The target was a DUF4325 domain-containing protein from Pseudomonadota. Its binding site combined an aromatic patch and nearby lysines on helices with loops carrying glycines and aspartates.

Target sequence: MSVFNIGQQFSNDPQGRYYSDGKGSGEEFREKHLKAKLSELASGETLTIILDDDVDGYGSSFLTEGFAGMVKYGYMKADVLLSKIQFKYSDSDFAFYEKKVRQYISEAKFDSKKYEPTKPFGAA

Starting minibinder, 64 residues: MRKSRLRRYIDRVRRELRGNYSNLDAALYLVLSEANGGRMDSRAMDLLQMVREYFLDEAEERRQ

Predicted starting complex, target first:
Amino acid sequence: MSVFNIGQQFSNDPQGRYYSDGKGSGEEFREKHLKAKLSELASGETLTIILDDDVDGYGSSFLTEGFAGMVKYGYMKADVLLSKIQFKYSDSDFAFYEKKVRQYISEAKFDSKKYEPTKPFGAA
Amino acid sequence: MRKSRLRRYIDRVRRELRGNYSNLDAALYLVLSEANGGRMDSRAMDLLQMVREYFLDEAEERRQ
Repeated sequence: MSVFNIGQQFSNDPQGRYYSDGKGSGEEFREKHLKAKLSELASGETLTIILDDDVDGYGSSFLTEGFAGMVKYGYMKADVLLSKIQFKYSDSDFAFYEKKVRQYISEAKFDSKKYEPTKPFGAA
Repeated sequence: MRKSRLRRYIDRVRRELRGNYSNLDAALYLVLSEANGGRMDSRAMDLLQMVREYFLDEAEERRQ
């Protein structure tokens, strides 16, 4: 079973781009959760991401750095990432966030930037 | 109220636009700055960008 519930397993207020922006950032989501969940998938399996459980919305920096960062930093090509993720929400307003995530992924250029951590919380 | 944060800002910007999409950036700024006490920090700018993209997508769809 491959499900990630952002509100329950990560943050009920996901926001910001980098670790330096505080807890719940896109960098934190990608580096500490999304990469691992995607790497755990069996062949042909998808990851279902629940968007609306105790989360009232998302910002552009979180979605871009969290999801499209997978492509930008060379972890996964856009078409592969798009084929591996599904979104779940009961609040139809959240369909817009799914649309934007898929758009941001598709627009990202594969391996176009070197990832350098901005200062993980508690790291030396 | 059960409206998402996104829906609430969409509704207010739509009222400010009064059907004139050429006013979009001014309406966005007005609504978002009022909601943040006159401050436009990075969190507010991220929300503004999401609402802006909503209206730009809507305008493009109307041309289809």

The binder's first helix lay against the target's D56, G57, D93, F96 and Y97. Its third helix ran past the target's G59, S60 and S61 toward K99 and K100. All structures and binding effects described here were computed, not measured. Each variant was built on the baseline, meaning the best design up to that point.

## Variant 1: position 57

The binder's D57 formed salt bridges with target K99 and K100. The swap evaluated was D to E at position 57, and the result was a looser predicted binder than the starting baseline. E57 kept both bridges, while binder E53 stopped packing against target Y104. The contacts offered no clear explanation.

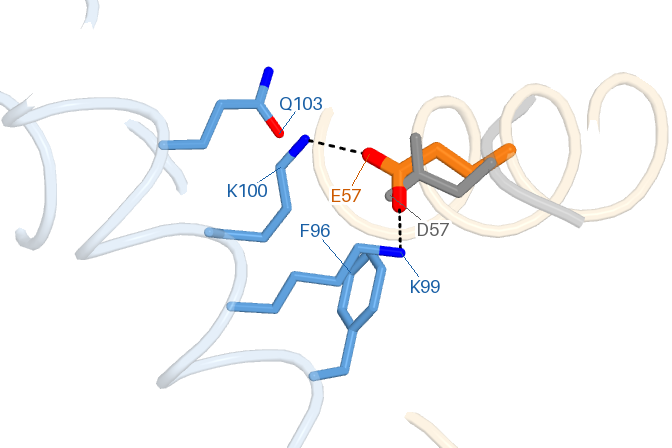
D to E at position 57, with the old side chain gray, the new one orange, and target F96, K99, K100 and Q103 blue. Dashes in these pictures mark polar contacts in a single prediction; the description keeps to bonds found in a majority of the models.

## Variant 2: position 54

Y to E at position 54 replaced a ring resting on target F96: predicted binding deteriorated. E54 still touched F96 and added salt bridges to target K99 and K100, which perhaps could not repay the loss of aromatic packing.

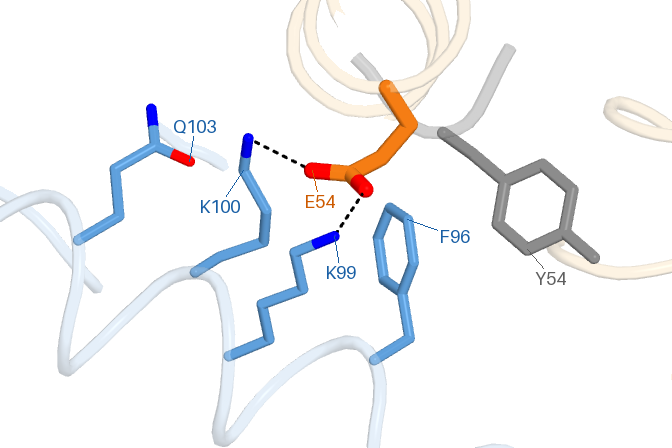
Y to E at position 54, beside target F96, K99 and K100.

## Variant 3: position 47

L to D at position 47 replaced a leucine with no stable target contact. For the complex, this was a large predicted gain in affinity, and it became the baseline. D47 only grazed target Y58 and G59, so direct contacts did not explain the gain.

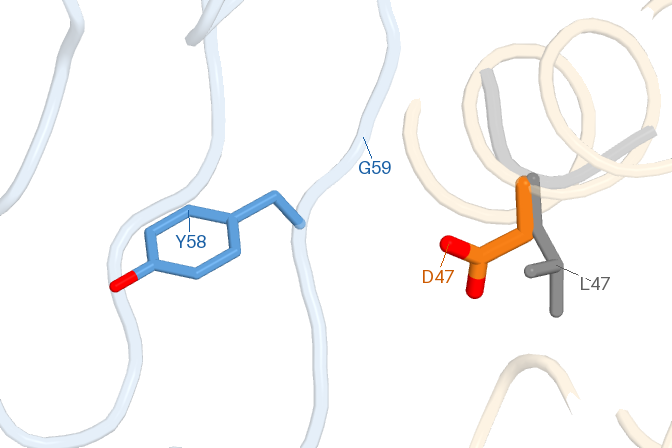
L to D at position 47, beside target Y58 and G59.

## Variant 4: positions 49, 54 and 57

The swaps were Q to Y at position 49, Y to F at 54 and D to G at 57. The old residues touched target S60, F96 and the K99/K100 pair, respectively. The resulting binder was predicted to be looser than the baseline. Y49 and F54 preserved their packing, but binder G57 lost both salt bridges. Glycine may also have destabilized the helix, though no swap was isolated.

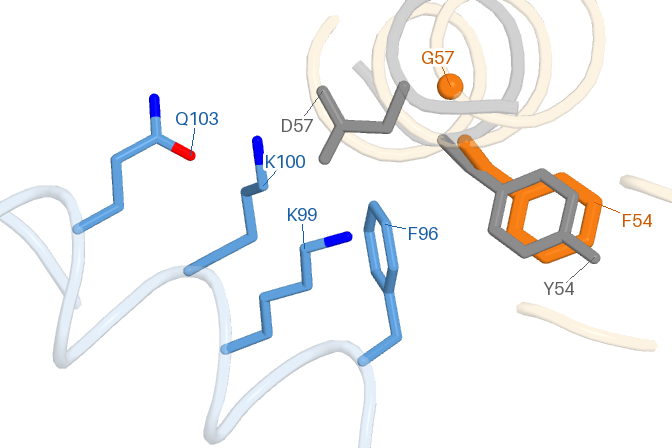
D to G at position 57 and Y to F at 54, near target F96, K99 and K100.

## Variant 5: positions 5, 6 and 61

Binder R5 held target D56 and G57, L6 lay against target F96 and Y97, and E61 paired with target K99. This variant combined R to M at position 5, L to I at 6 and E to D at 61: predicted binding deteriorated sharply. Packing at 5 and 6 survived, but the salt bridges from 5 and 61 disappeared, plausibly contributing to the decline.

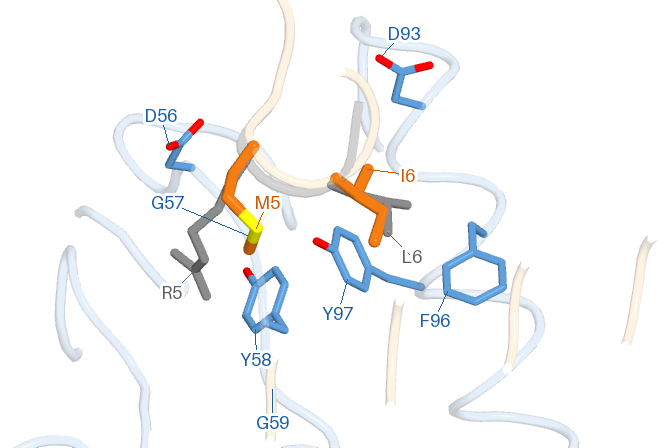
R to M at position 5 and L to I at 6, near target D56, G57, F96 and Y97.

## Variant 6: positions 50, 57 and 59

M to I at position 50 came with D to E at 57 and A to R at 59. M50 had touched target G59, S60, L63, F96, Y97 and K100, D57 had bridged to the target lysines, and A59 had no lasting contact. The combination was predicted to enhance affinity, and all three swaps entered the baseline.

I50 covered target G59, S60, F96 and Y97, E57 added packing against F96, and R59 stayed off the target. Binder D46 gained backbone hydrogen bonds to target S60, suggesting a better-seated helix.

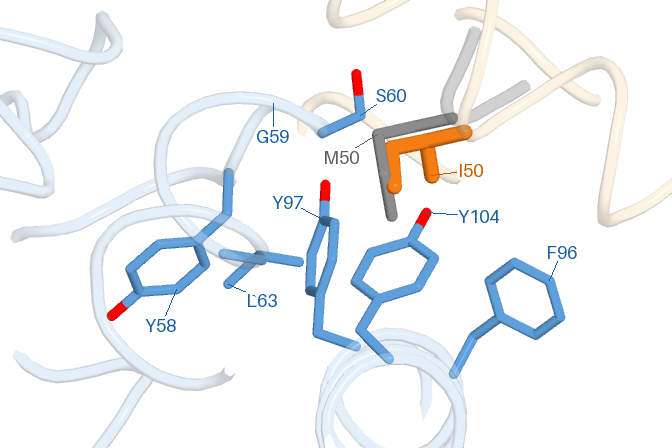
M to I at position 50, among target G59, S60, L63, F96 and Y97.

## Variant 7: positions 4, 46 and 50

Under evaluation were S to H at position 4, D to L at 46 and I to W at 50. S4 had hydrogen-bonded to target D93 and D46 to target S60 and S61, while I50 met the aromatic patch. The result was a far looser predicted binder that could not be placed reliably. Lost hydrogen bonds or crowding by tryptophan were possible causes.

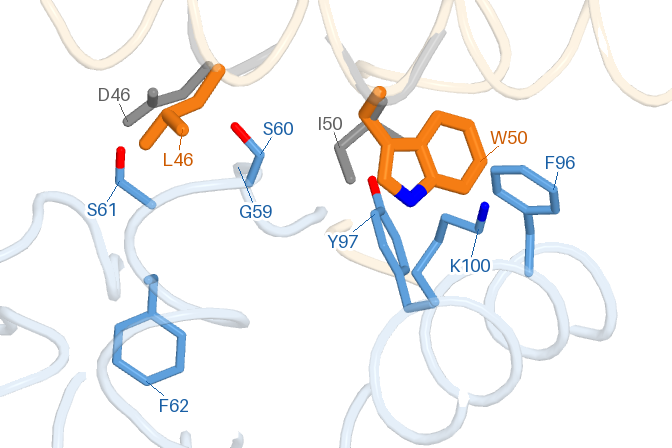
I to W at position 50 and D to L at 46, overlaid on the earlier pose near target S60, S61, F96 and Y97.

## Variant 8: position 5

R to L at position 5 replaced the arginine that bridged to target D56 and hydrogen-bonded to the target's G57 backbone: modelled binding weakened. L5 retained packing and a backbone bond with D56 but lost those side-chain bonds, suggesting that arginine's charged tip mattered.

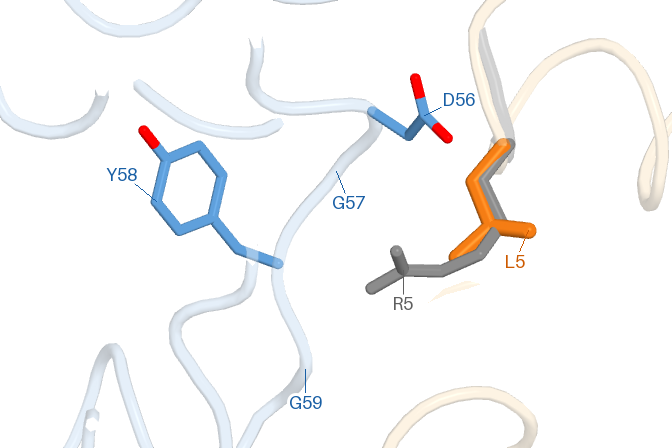
R to L at position 5, beside target D56 and G57.

## Variant 9: position 50

I to M at position 50 restored methionine where isoleucine touched target G59, S60, F96 and Y97. This was computed to be an affinity-reducing change. M50 reached target K100 but left G59, and binder D46 lost its backbone bonds to target S60. The compact isoleucine probably helped those bonds form.

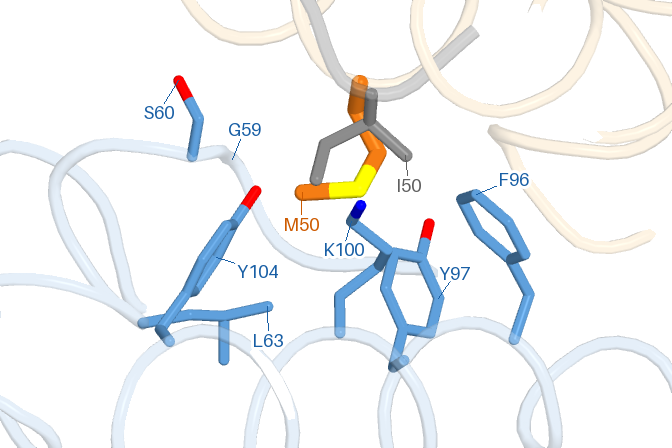
I to M at position 50, among target S60, F96, Y97 and K100.

## Variant 10: positions 5, 6 and 7

R to A at position 5, L to F at 6 and R to S at 7 replaced residues contacting the target's D56 and G57, aromatic patch and D93, respectively. The binder was predicted to be much looser than the baseline. F6 still met the patch, but the salt bridges from 5 and 7 vanished, a likely part of the cost.

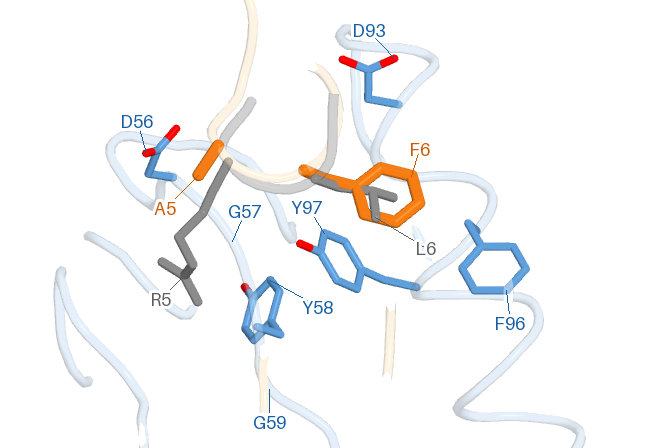
R to A at position 5 and L to F at 6, near target D56, F96 and Y97.

## Variant 11: position 47

D to P at position 47 altered a residue that just brushed target Y58 and G59: predicted binding fell steeply. No dependable arrangement of the complex emerged. Proline lacks a backbone amide hydrogen and may have distorted the third helix.

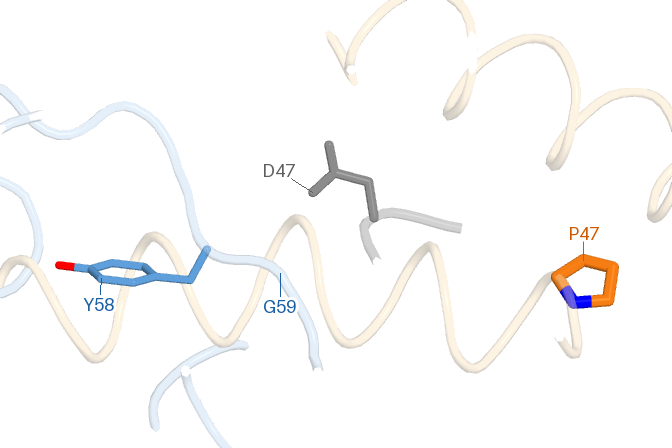
D to P at position 47, overlaid on the earlier pose beside target Y58 and G59.

## Variant 12: positions 5, 6 and 57

The swaps were R to D at position 5, L to R at 6 and E to D at 57. The old residues had engaged the target's D56 loop, aromatic patch and lysines. Together the swaps greatly reduced predicted affinity. D5 lost stable contact, perhaps repelled by target D56. R6 hydrogen-bonded to target Y97 and the D56 backbone, but neither it nor binder D57 packed against target F96.

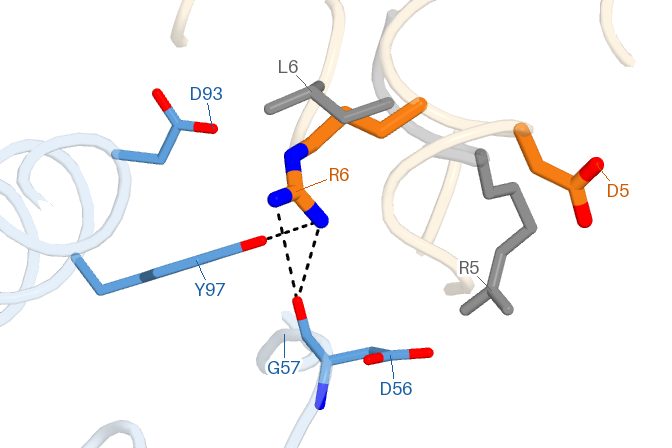
L to R at position 6 and R to D at 5, with the old binder overlaid on the new pose near target D56 and Y97.

## Variant 13: positions 5, 49 and 53

R to Q at position 5, Q to R at 49 and E to V at 53 were evaluated together. The old residues touched target D56 and G57, S60, and K100 and Y104, respectively. Binding was expected to be far looser than the baseline's. The binder's placement was uncertain, so contacts could not apportion the loss.

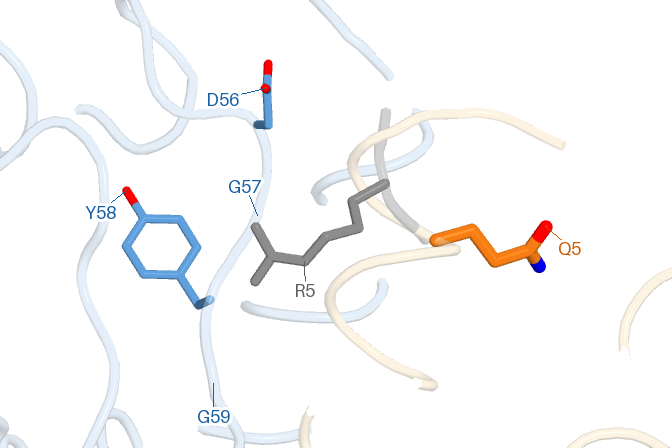
R to Q at position 5, beside target D56 and G57.

## Variant 14: position 53

E to L at position 53 replaced a glutamate that bridged to target K100 and hydrogen-bonded to target Y104: predicted binding held roughly steady. L53 leaned on target F96 and K100, apparently trading polar bonds for comparable nonpolar packing. The baseline kept E53.

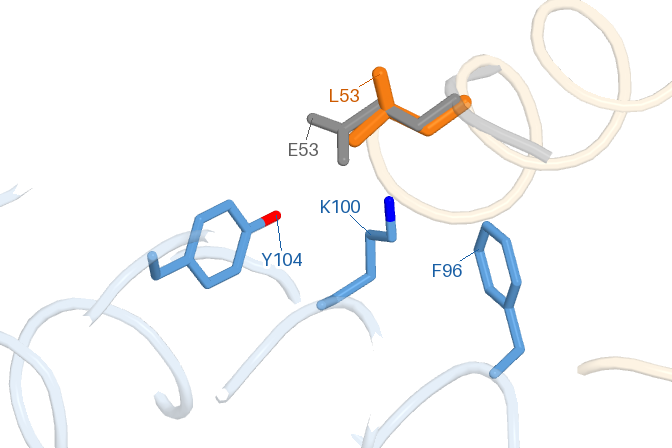
E to L at position 53, near target F96, K100 and Y104.

## Variant 15: position 46

D to E at position 46 lengthened a residue that touched target G59 and hydrogen-bonded to target S60 and S61. The change lowered modelled affinity. E46 reached the target's G16 backbone but lost some bonding to S60, and binder I50 lost contact with target G59 and Y97. The extra length may have displaced the helix.

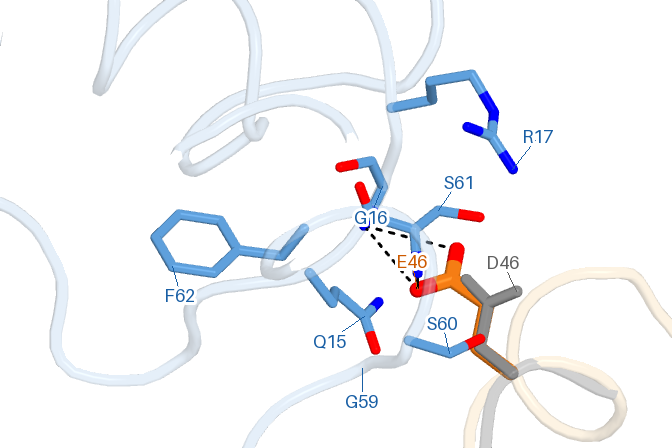
D to E at position 46, near target G16, G59, S60 and S61.

## Variant 16: positions 47, 50 and 57

D to L at position 47, I to M at 50 and E to D at 57 restored starting residues. D47 had skimmed target Y58 and G59, I50 had spanned target G59, S60 and the aromatic patch, and E57 had met target F96 and both lysines. The result was a much looser predicted binder. M50 touched more of the target, yet binder D46 lost its backbone bonds to target S60, and R5 its bridge to target D56. Earlier single swaps suggested that positions 47 and 50 both contributed.

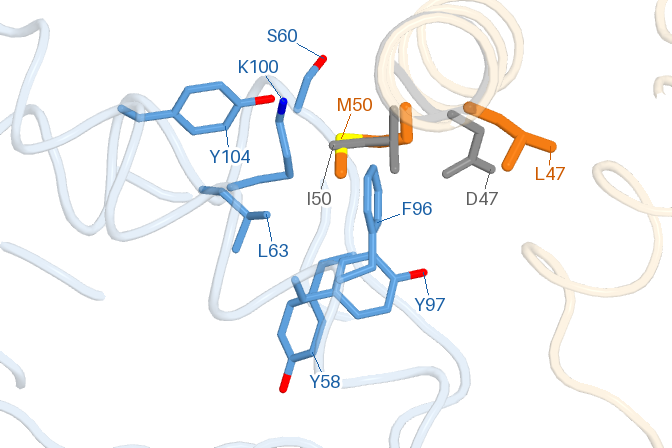
I to M at position 50 and D to L at 47, near target Y58, S60, F96 and Y97.

## Variant 17: position 8

R to Y at position 8 replaced an arginine paired with target D56: computed binding stayed about level, and the baseline kept R8. Y8 made no lasting contact. The bridge was perhaps dispensable because binder R5 still engaged D56.

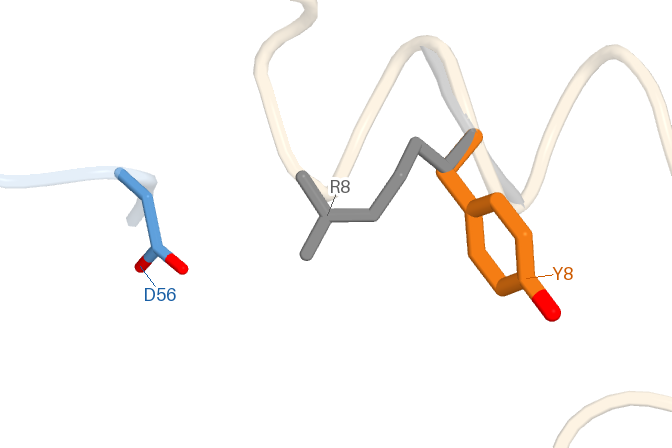
R to Y at position 8, beside target D56.

## What the predictions favored

The best design was variant 6, with far better predicted binding than the start. It carried L to D at position 47, M to I at 50, D to E at 57 and A to R at 59.

Final sequence: MRKSRLRRYIDRVRRELRGNYSNLDAALYLVLSEANGGRMDSRAMDDLQIVREYFLEEREERRQ

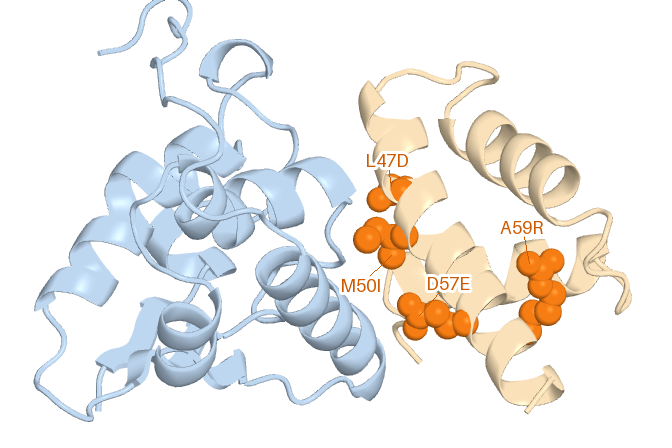
The final complex, with the target pale blue, the binder pale orange and side chains differing from the start as orange spheres.

On the binder's third helix, the predictions favored a short aspartate at 46 against target S60 and S61, aspartate at 47 despite its scant contact, and a compact isoleucine at 50 against target F96 and Y97. Tyrosine was preferred to glutamate at 54, while 53 accepted glutamate or leucine. An acid at 57 paired with the target lysines, but neither E57, unfavorable alone in the starting design, nor R59 showed a benefit of its own.

On the first helix, the predictions favored arginine at 5 against target D56 and G57. L6 and R7 supplied packing and a salt bridge, though neither was varied alone, and position 8 tolerated tyrosine. The predictions argued against removing R5, lengthening D46, returning methionine to 50, or placing leucine or proline at 47.